User: A loop glutamate on small ribosomal subunit protein bS6 takes hydrogen bonds from both the framework and CDR3 of a designed nanobody. What surrounds it?

Target: MNQYEIALVVSAQLTDEDRAAVVEQVKNYIVKYEGTIVEVEEWGKRRLAYEIRKQNEGYYYFIKAQSNPTMPVELEKNLRIMMETVLRYLIVREGE

Starting nanobody: EVQLVESGGGLVQAGGSLRLSCVASGITSLSPSMAWYRQPPGNERDWVATIHDDLKLYADSVKGRFTVSRDNAKNTLYLQMNSLEPEDTATYYCWDSERRIWGQGTLVTVSS

In silico complex, binder last:
Amino acid sequence: MNQYEIALVVSAQLTDEDRAAVVEQVKNYIVKYEGTIVEVEEWGKRRLAYEIRKQNEGYYYFIKAQSNPTMPVELEKNLRIMMETVLRYLIVREGE
Amino acid sequence: EVQLVESGGGLVQAGGSLRLSCVASGITSLSPSMAWYRQPPGNERDWVATIHDDLKLYADSVKGRFTVSRDNAKNTLYLQMNSLEPEDTATYYCWDSERRIWGQGTLVTVSS
Repeated sequence: MNQYEIALVVSAQLTDEDRAAVVEQVKNYIVKYEGTIVEVEEWGKRRLAYEIRKQNEGYYYFIKAQSNPTMPVELEKNLRIMMETVLRYLIVREGE
Repeated sequence: EVQLVESGGGLVQAGGSLRLSCVASGITSLSPSMAWYRQPPGNERDWVATIHDDLKLYADSVKGRFTVSRDNAKNTLYLQMNSLEPEDTATYYCWDSERRIWGQGTLVTVSS
């Protein structure tokens, strides 16, 4: 059982409601792949270090989850085909 | 050979409606993530709507007016466009996010 942090940058072109729906869908994938949500931290709208899909701002979310190592592999398969709405993601195993 | 073919575009007056279709051929099923984009004349291609599994997401400018849907039995993606405005004038493209292929586009012209 490992601890992971999933960083998401979600498009500012979405409404607040749709951004919340994107985050819920990511949490649903984590649970589908037998992960447990520990914490969800919302950092709000931030300027991006560089332009992504013609956007200079995005909404940052950090999800902490516990799972076996297969969860992040399966989650990434879903995240990489959501790039219209999830501008960037990073999955990090905590504590190494 | 996998191809996406859009249809349903045309000339419509402001306030009108159109339904666009995107038929996928050369495959047995649509990808879980499909999208609509549009390119206004002289401008860059902009994202309009995405369907990912059961999740439907829209650009703020079209939310409430446009609905994306699909019929997996017909390998067809739809975009229902209501309350059309002149700024919706564009060539509309179907996009398969998994296969990374575009359709040829269908022109929508909204007149005032």

Expert: That is target Glu84, held by binder Tyr37, Trp95 and Ser97, numbering sequentially along each chain. CDR1 covers target Ile81, while CDR2 follows the target helix from Asp18 to Tyr29. All structures and outcomes here come from computation, not laboratory measurement. Each trial swaps binder residues in the baseline, the best design so far.

User: What about Tyr58 to Asn and Ser97 to Arg? Tyr58 grazes target Leu14 and Asp18, and Ser97 bonds to Glu84.

Expert: The pair is predicted to weaken binding. Arg97 forms a salt bridge with target Glu84 but sits near target Arg53, so repulsion may outweigh the gain.

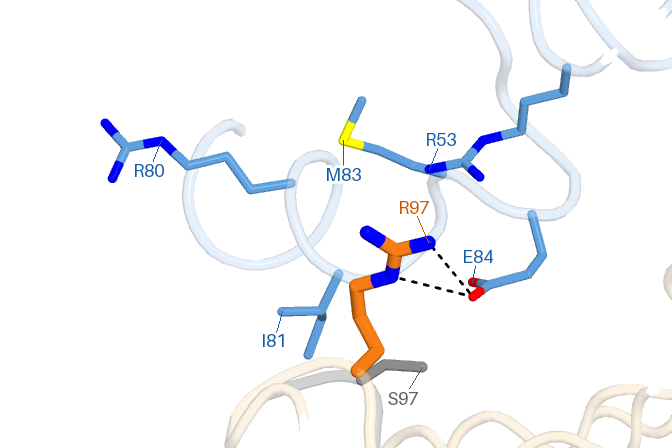
Ser97 to Arg near target Arg53, Ile81 and Glu84, with the old side chain gray, the new one orange and target residues blue. In every panel, a dashed line is a polar contact in that particular model; the text counts only contacts that most of the models share.

User: And Leu57 to Thr, Ser97 to Tyr and Arg100 to Ile? Leu57 rests against target Asp18, Val22 and Thr85, and Arg100 skims target Arg80.

Expert: These are expected to hurt badly. No reliable pose emerges, though threonine may cover leucine's patch poorly.

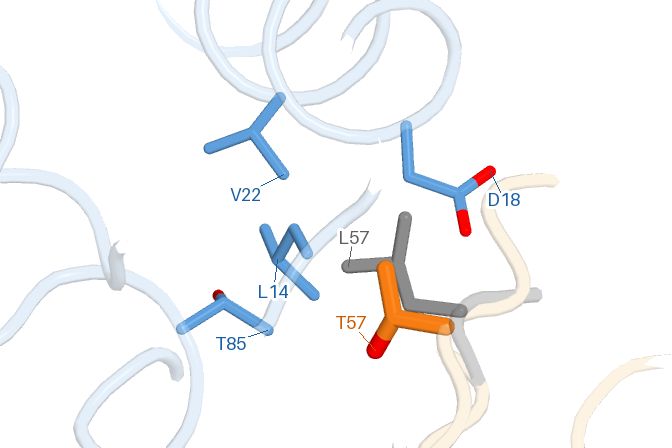
Leu57 to Thr beside target Leu14, Asp18, Val22 and Thr85.

User: How about His52 to Gly and Asp53 to Thr? Both hydrogen-bond to target Tyr29, and His52 also lies against target Ile81 and Met82.

Expert: Binding is predicted to weaken greatly, leaving the placement uncertain. Losing a ring that spans two target segments is a plausible cause.

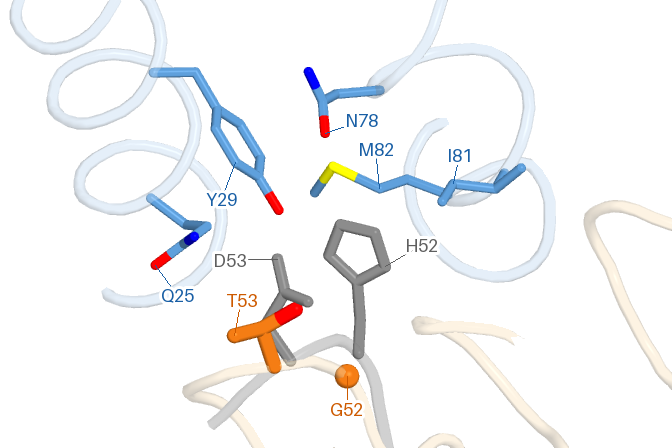
His52 to Gly and Asp53 to Thr near target Tyr29, Ile81 and Met82.

User: What of Pro32 to Ile, Asp54 to Asn and Leu57 to Ile? Pro32 touches target Ile81, Asp54 has no steady partner, and Leu57 covers target Val22.

Expert: This trial is predicted to strengthen binding and becomes the baseline. Ile57 keeps leucine's contacts and adds target Leu14. Binder Tyr58 gains a backbone hydrogen bond to target Asp18, while binder Asp53 loses its bond. Wider hydrophobic coverage may explain the gain, but no swap is isolated.

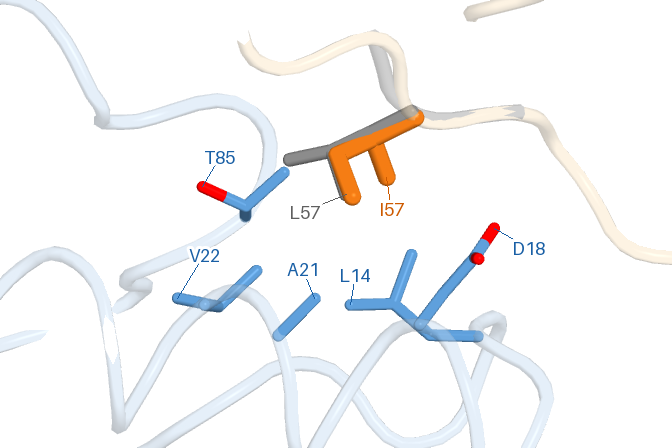
Leu57 to Ile among target Leu14, Asp18, Val22 and Thr85.

User: Next are Ala35 to Leu, Thr50 to Ser and Ser97 to Val. The first two brush target Glu84, which Ser97 hydrogen-bonds.

Expert: Together they are expected to hurt severely. The pose is unresolved, but added nonpolar bulk might crowd the carboxylate while removing a hydrogen-bond donor.

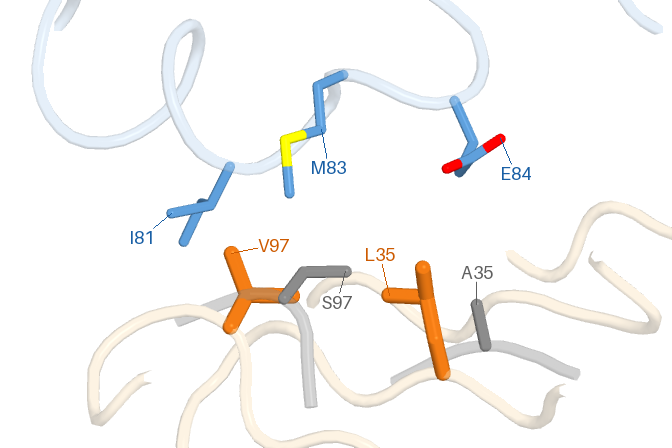
Ser97 to Val and Ala35 to Leu near target Ile81, Met83 and Glu84.

User: And Leu55 to Glu with Ile57 to Val? Leu55 lies on target Ala21, Val22 and Gln25, next to the patch under Ile57.

Expert: Predicted binding weakens sharply, with no dependable pose. A new charge and a shorter side chain probably suit this partly hydrophobic helix face poorly.

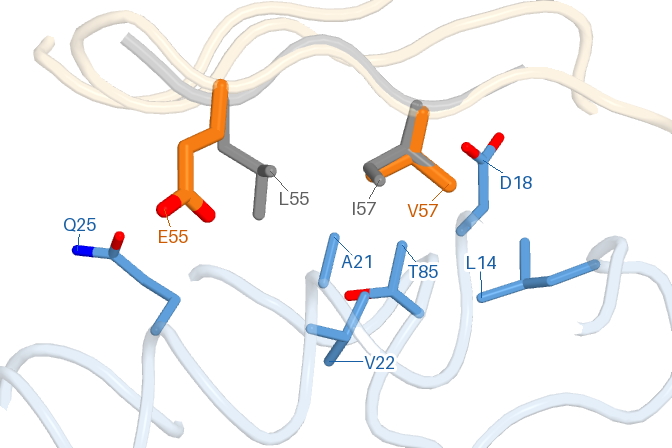
Ile57 to Val and Leu55 to Glu, laid onto the earlier pose, near target Leu14, Ala21 and Val22.

User: What about Asp53 to Pro and Ile57 to Arg? Asp53 now grazes target Gln25 and Tyr29, while Ile57 covers target Leu14 and Val22.

Expert: They are expected to hurt greatly. No clear arrangement results; proline may distort CDR2, or arginine may fit badly among nonpolar neighbours.

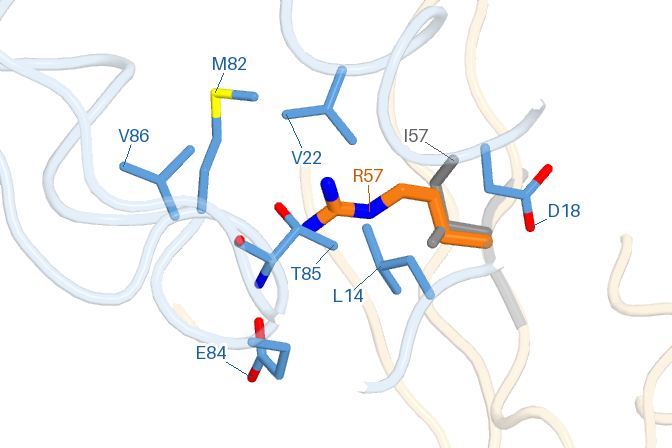
Ile57 to Arg, laid onto the earlier pose, near target Leu14, Asp18 and Val22.

User: Consider Ile57 to Phe, Ser97 to Pro and Arg100 to Val. Ile57 covers that same patch, Ser97 bonds to target Glu84, and Arg100 skims target Arg80 and Met83.

Expert: Predicted binding is about unchanged, so the baseline stays. Phe57 keeps isoleucine's partners, and Pro97 trades the hydrogen bond for contact with target Ile81. Binder Thr50 now bonds to Glu84, while binder His52 and Leu55 lose some packing, so gains and losses may cancel.

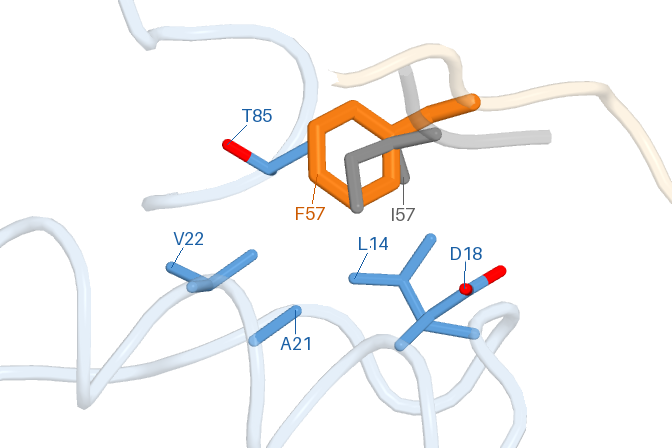
Ile57 to Phe beside target Leu14, Asp18, Val22 and Thr85.

User: How do Ser33 to Thr, Tyr58 to Met and Arg100 to Asp fare? Ser33 hydrogen-bonds to the backbone of target Ile81, Tyr58 bonds to target Asp18, and Arg100 makes only glancing contact.

Expert: They are predicted to weaken binding greatly. Without a trustworthy pose the cause is unclear, though threonine's extra methyl might disturb the close approach to Ile81.

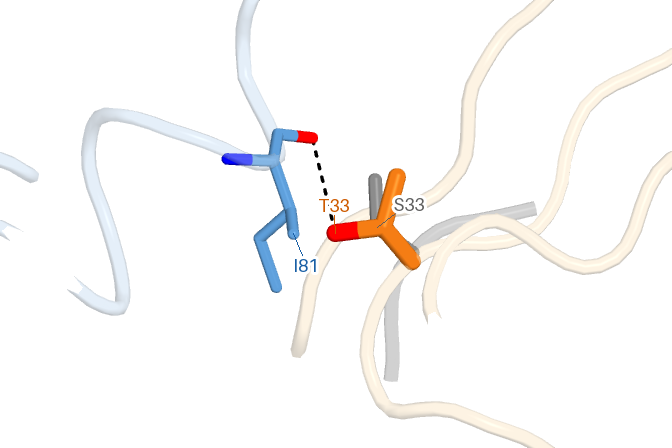
Ser33 to Thr beside target Ile81.

User: And Thr50 to Ile with Ser97 to Asn? Thr50 brushes target Glu84, Ser97's partner.

Expert: This pair is expected to hurt. Ile50 presses on Glu84, and Asn97 bonds to it and to the backbone of target Ile81. However, binder Arg45 and Asp46 lose their links to target Lys54, and binder Tyr37 loses packing against Glu84. The contacts alone do not settle why it suffers.

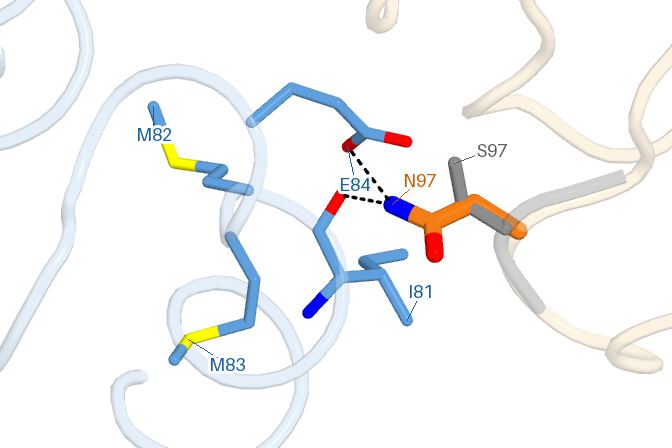
Ser97 to Asn near target Ile81, Met82, Met83 and Glu84.

User: What of Ile57 to Glu, Ala59 to Leu and Ser97 to Tyr? On the target, they respectively cover Leu14 and Val22, graze Gln13 and bond to Glu84.

Expert: A large weakening is predicted, and the nanobody finds no settled position. Glutamate may be repelled by target Asp18, and tyrosine may be too bulky.

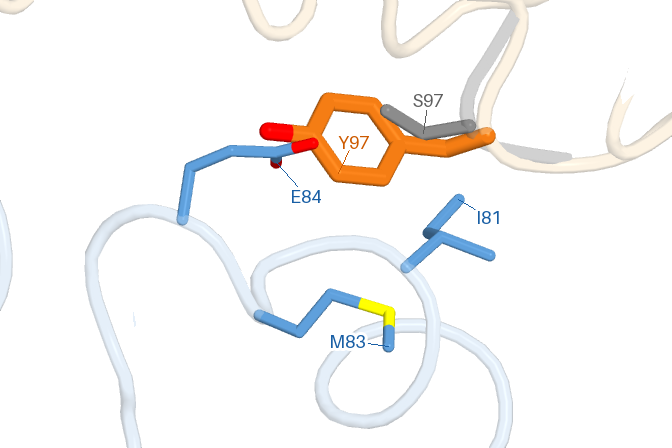
Ser97 to Tyr, laid onto the earlier pose, near target Ile81, Met83 and Glu84.

User: How about Thr50 to Ile with Ser97 to Gln, again replacing two neighbours of target Glu84?

Expert: These are expected to help, and both enter the baseline. Ile50 rests on Glu84, while Gln97 bonds to it and to the backbone of target Met82 and Met83. Binder Asp53 regains its bond to target Tyr29. Only position 97 differs from the asparagine trial, which loses the same Lys54 links, so glutamine's longer reach probably fits this loop better than asparagine's.

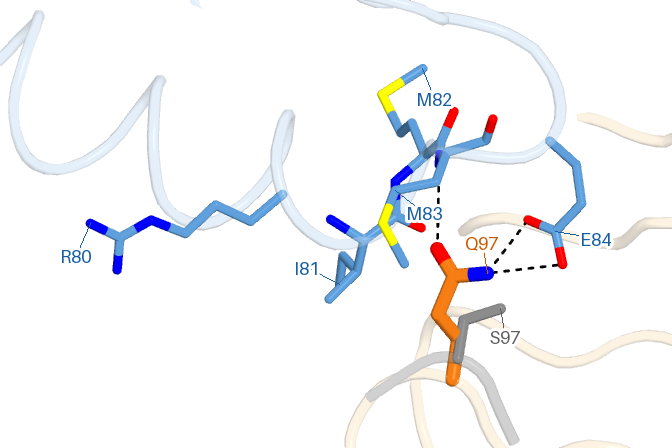
Ser97 to Gln near target Ile81, Met82, Met83 and Glu84.

User: Then Ser33 to Val and Ile50 to Thr? Ser33 bonds to target Ile81, and Ile50 touches target Glu84.

Expert: Binding is predicted to weaken drastically, with no reliable pose. Earlier baselines tolerate Thr50, so suspicion falls on valine, which lacks serine's hydroxyl.

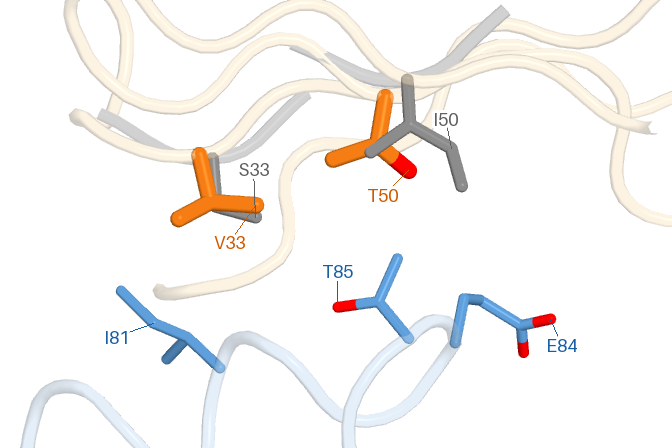
Ser33 to Val and Ile50 to Thr near target Ile81, Glu84 and Thr85.

User: And Ser33 to Val, Asp53 to Gly and Glu98 to Tyr? Ser33 and Glu98 contact target Ile81, and Asp53 bonds to target Tyr29.

Expert: This trial is expected to hurt badly. Its geometry is uncertain, but losing serine's bond to the target backbone may again contribute.

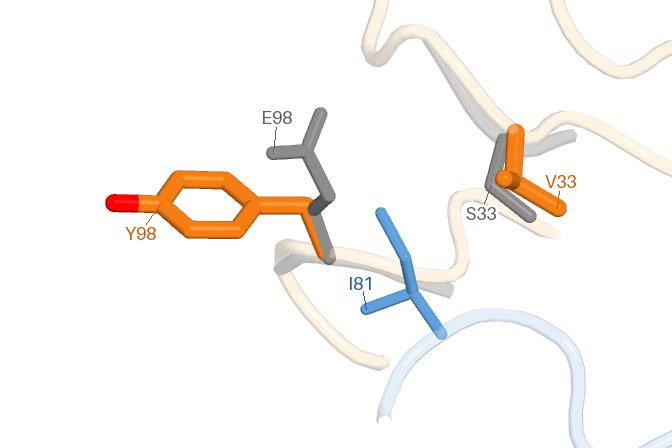
Glu98 to Tyr and Ser33 to Val, laid onto the earlier pose, beside target Ile81.

User: What about Leu55 to Ser and Tyr58 to Phe? Leu55 covers target Ala21, Val22 and Gln25, while Tyr58 now just brushes target Asp18.

Expert: The prediction is for greatly weakened binding, without a clear pose. Serine is probably too small and polar to replace leucine, though tyrosine's lost hydroxyl could also matter.

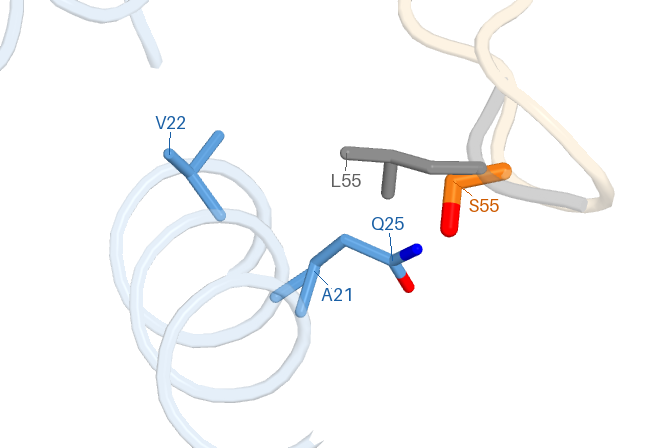
Leu55 to Ser, laid onto the earlier pose, near target Ala21, Val22 and Gln25.

User: How do Asp53 to Leu and Gln97 to Ser fare? Asp53 bonds to target Tyr29, and Gln97 to target Met82, Met83 and Glu84.

Expert: They are predicted to strengthen binding and are carried forward. Leu53 lies against Tyr29, while Ser97 only grazes the target. Since position 97 loses contacts, leucine's hydrophobic fit with the aromatic residue is the likelier cause, though it is not tested alone.

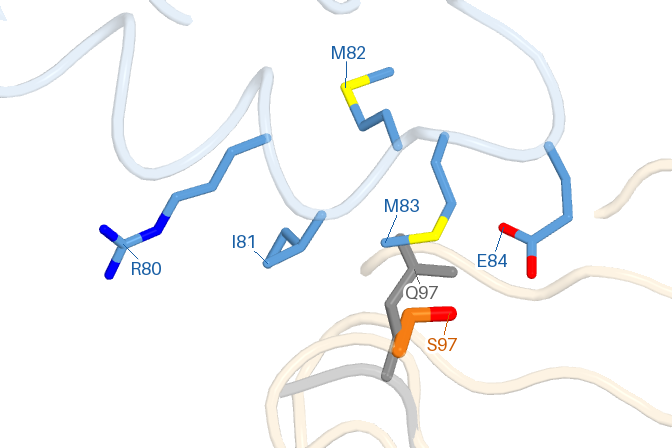
Gln97 to Ser near target Ile81, Met82, Met83 and Glu84.

User: And Ile32 to Tyr, Ile50 to Phe and Arg100 to Thr? They rest on target Ile81, Glu84 and Met83, respectively.

Expert: These are expected to hurt greatly. Tyr32 keeps Ile81, and Phe50 spreads over target Met82, Glu84 and Thr85, but Thr100 has no steady partner and binder Leu53 leaves Tyr29. The larger rings may shift the nanobody off useful contacts.

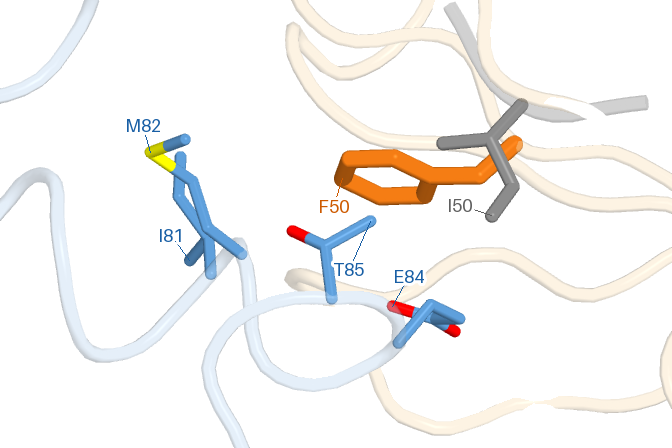
Ile50 to Phe beside target Met82, Glu84 and Thr85.

User: Which design is best overall?

Expert: The one carrying Pro32 to Ile, Thr50 to Ile, Asp53 to Leu, Asp54 to Asn and Leu57 to Ile. It is predicted to bind far more strongly than the start, with a confidently modelled interface.

Final nanobody: EVQLVESGGGLVQAGGSLRLSCVASGITSLSISMAWYRQPPGNERDWVAIIHLNLKIYADSVKGRFTVSRDNAKNTLYLQMNSLEPEDTATYYCWDSERRIWGQGTLVTVSS

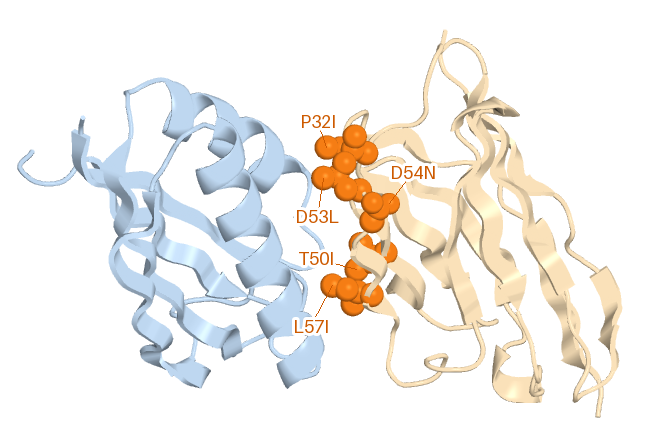
The whole final complex, with the target pale blue, the binder pale orange and side chains that differ from the start as orange spheres.

User: What does this target want from a binder?

Expert: The predictions favor hydrophobic CDR2 side chains along the target helix: Leu53 on target Tyr29, Leu55 on target Ala21 and Val22, and Ile57 on target Leu14 and Asp18, with phenylalanine apparently tolerated at 57. Binder His52 bridges target Tyr29 and Ile81, and small Ser33 bonds to the latter's backbone.

Around target Glu84, they favor hydrogen-bond donors at binder Tyr37 and Trp95, Ile50 alongside, and serine or glutamine at 97. Binder Glu44 and Lys63 add salt bridges to target Lys54 and Asp18.

They disfavor branching at binder position 33, glycine at 52, small or charged residues at 55 and 57, and arginine or tyrosine at 97. Because those swaps all come in combinations, each warning remains an inference.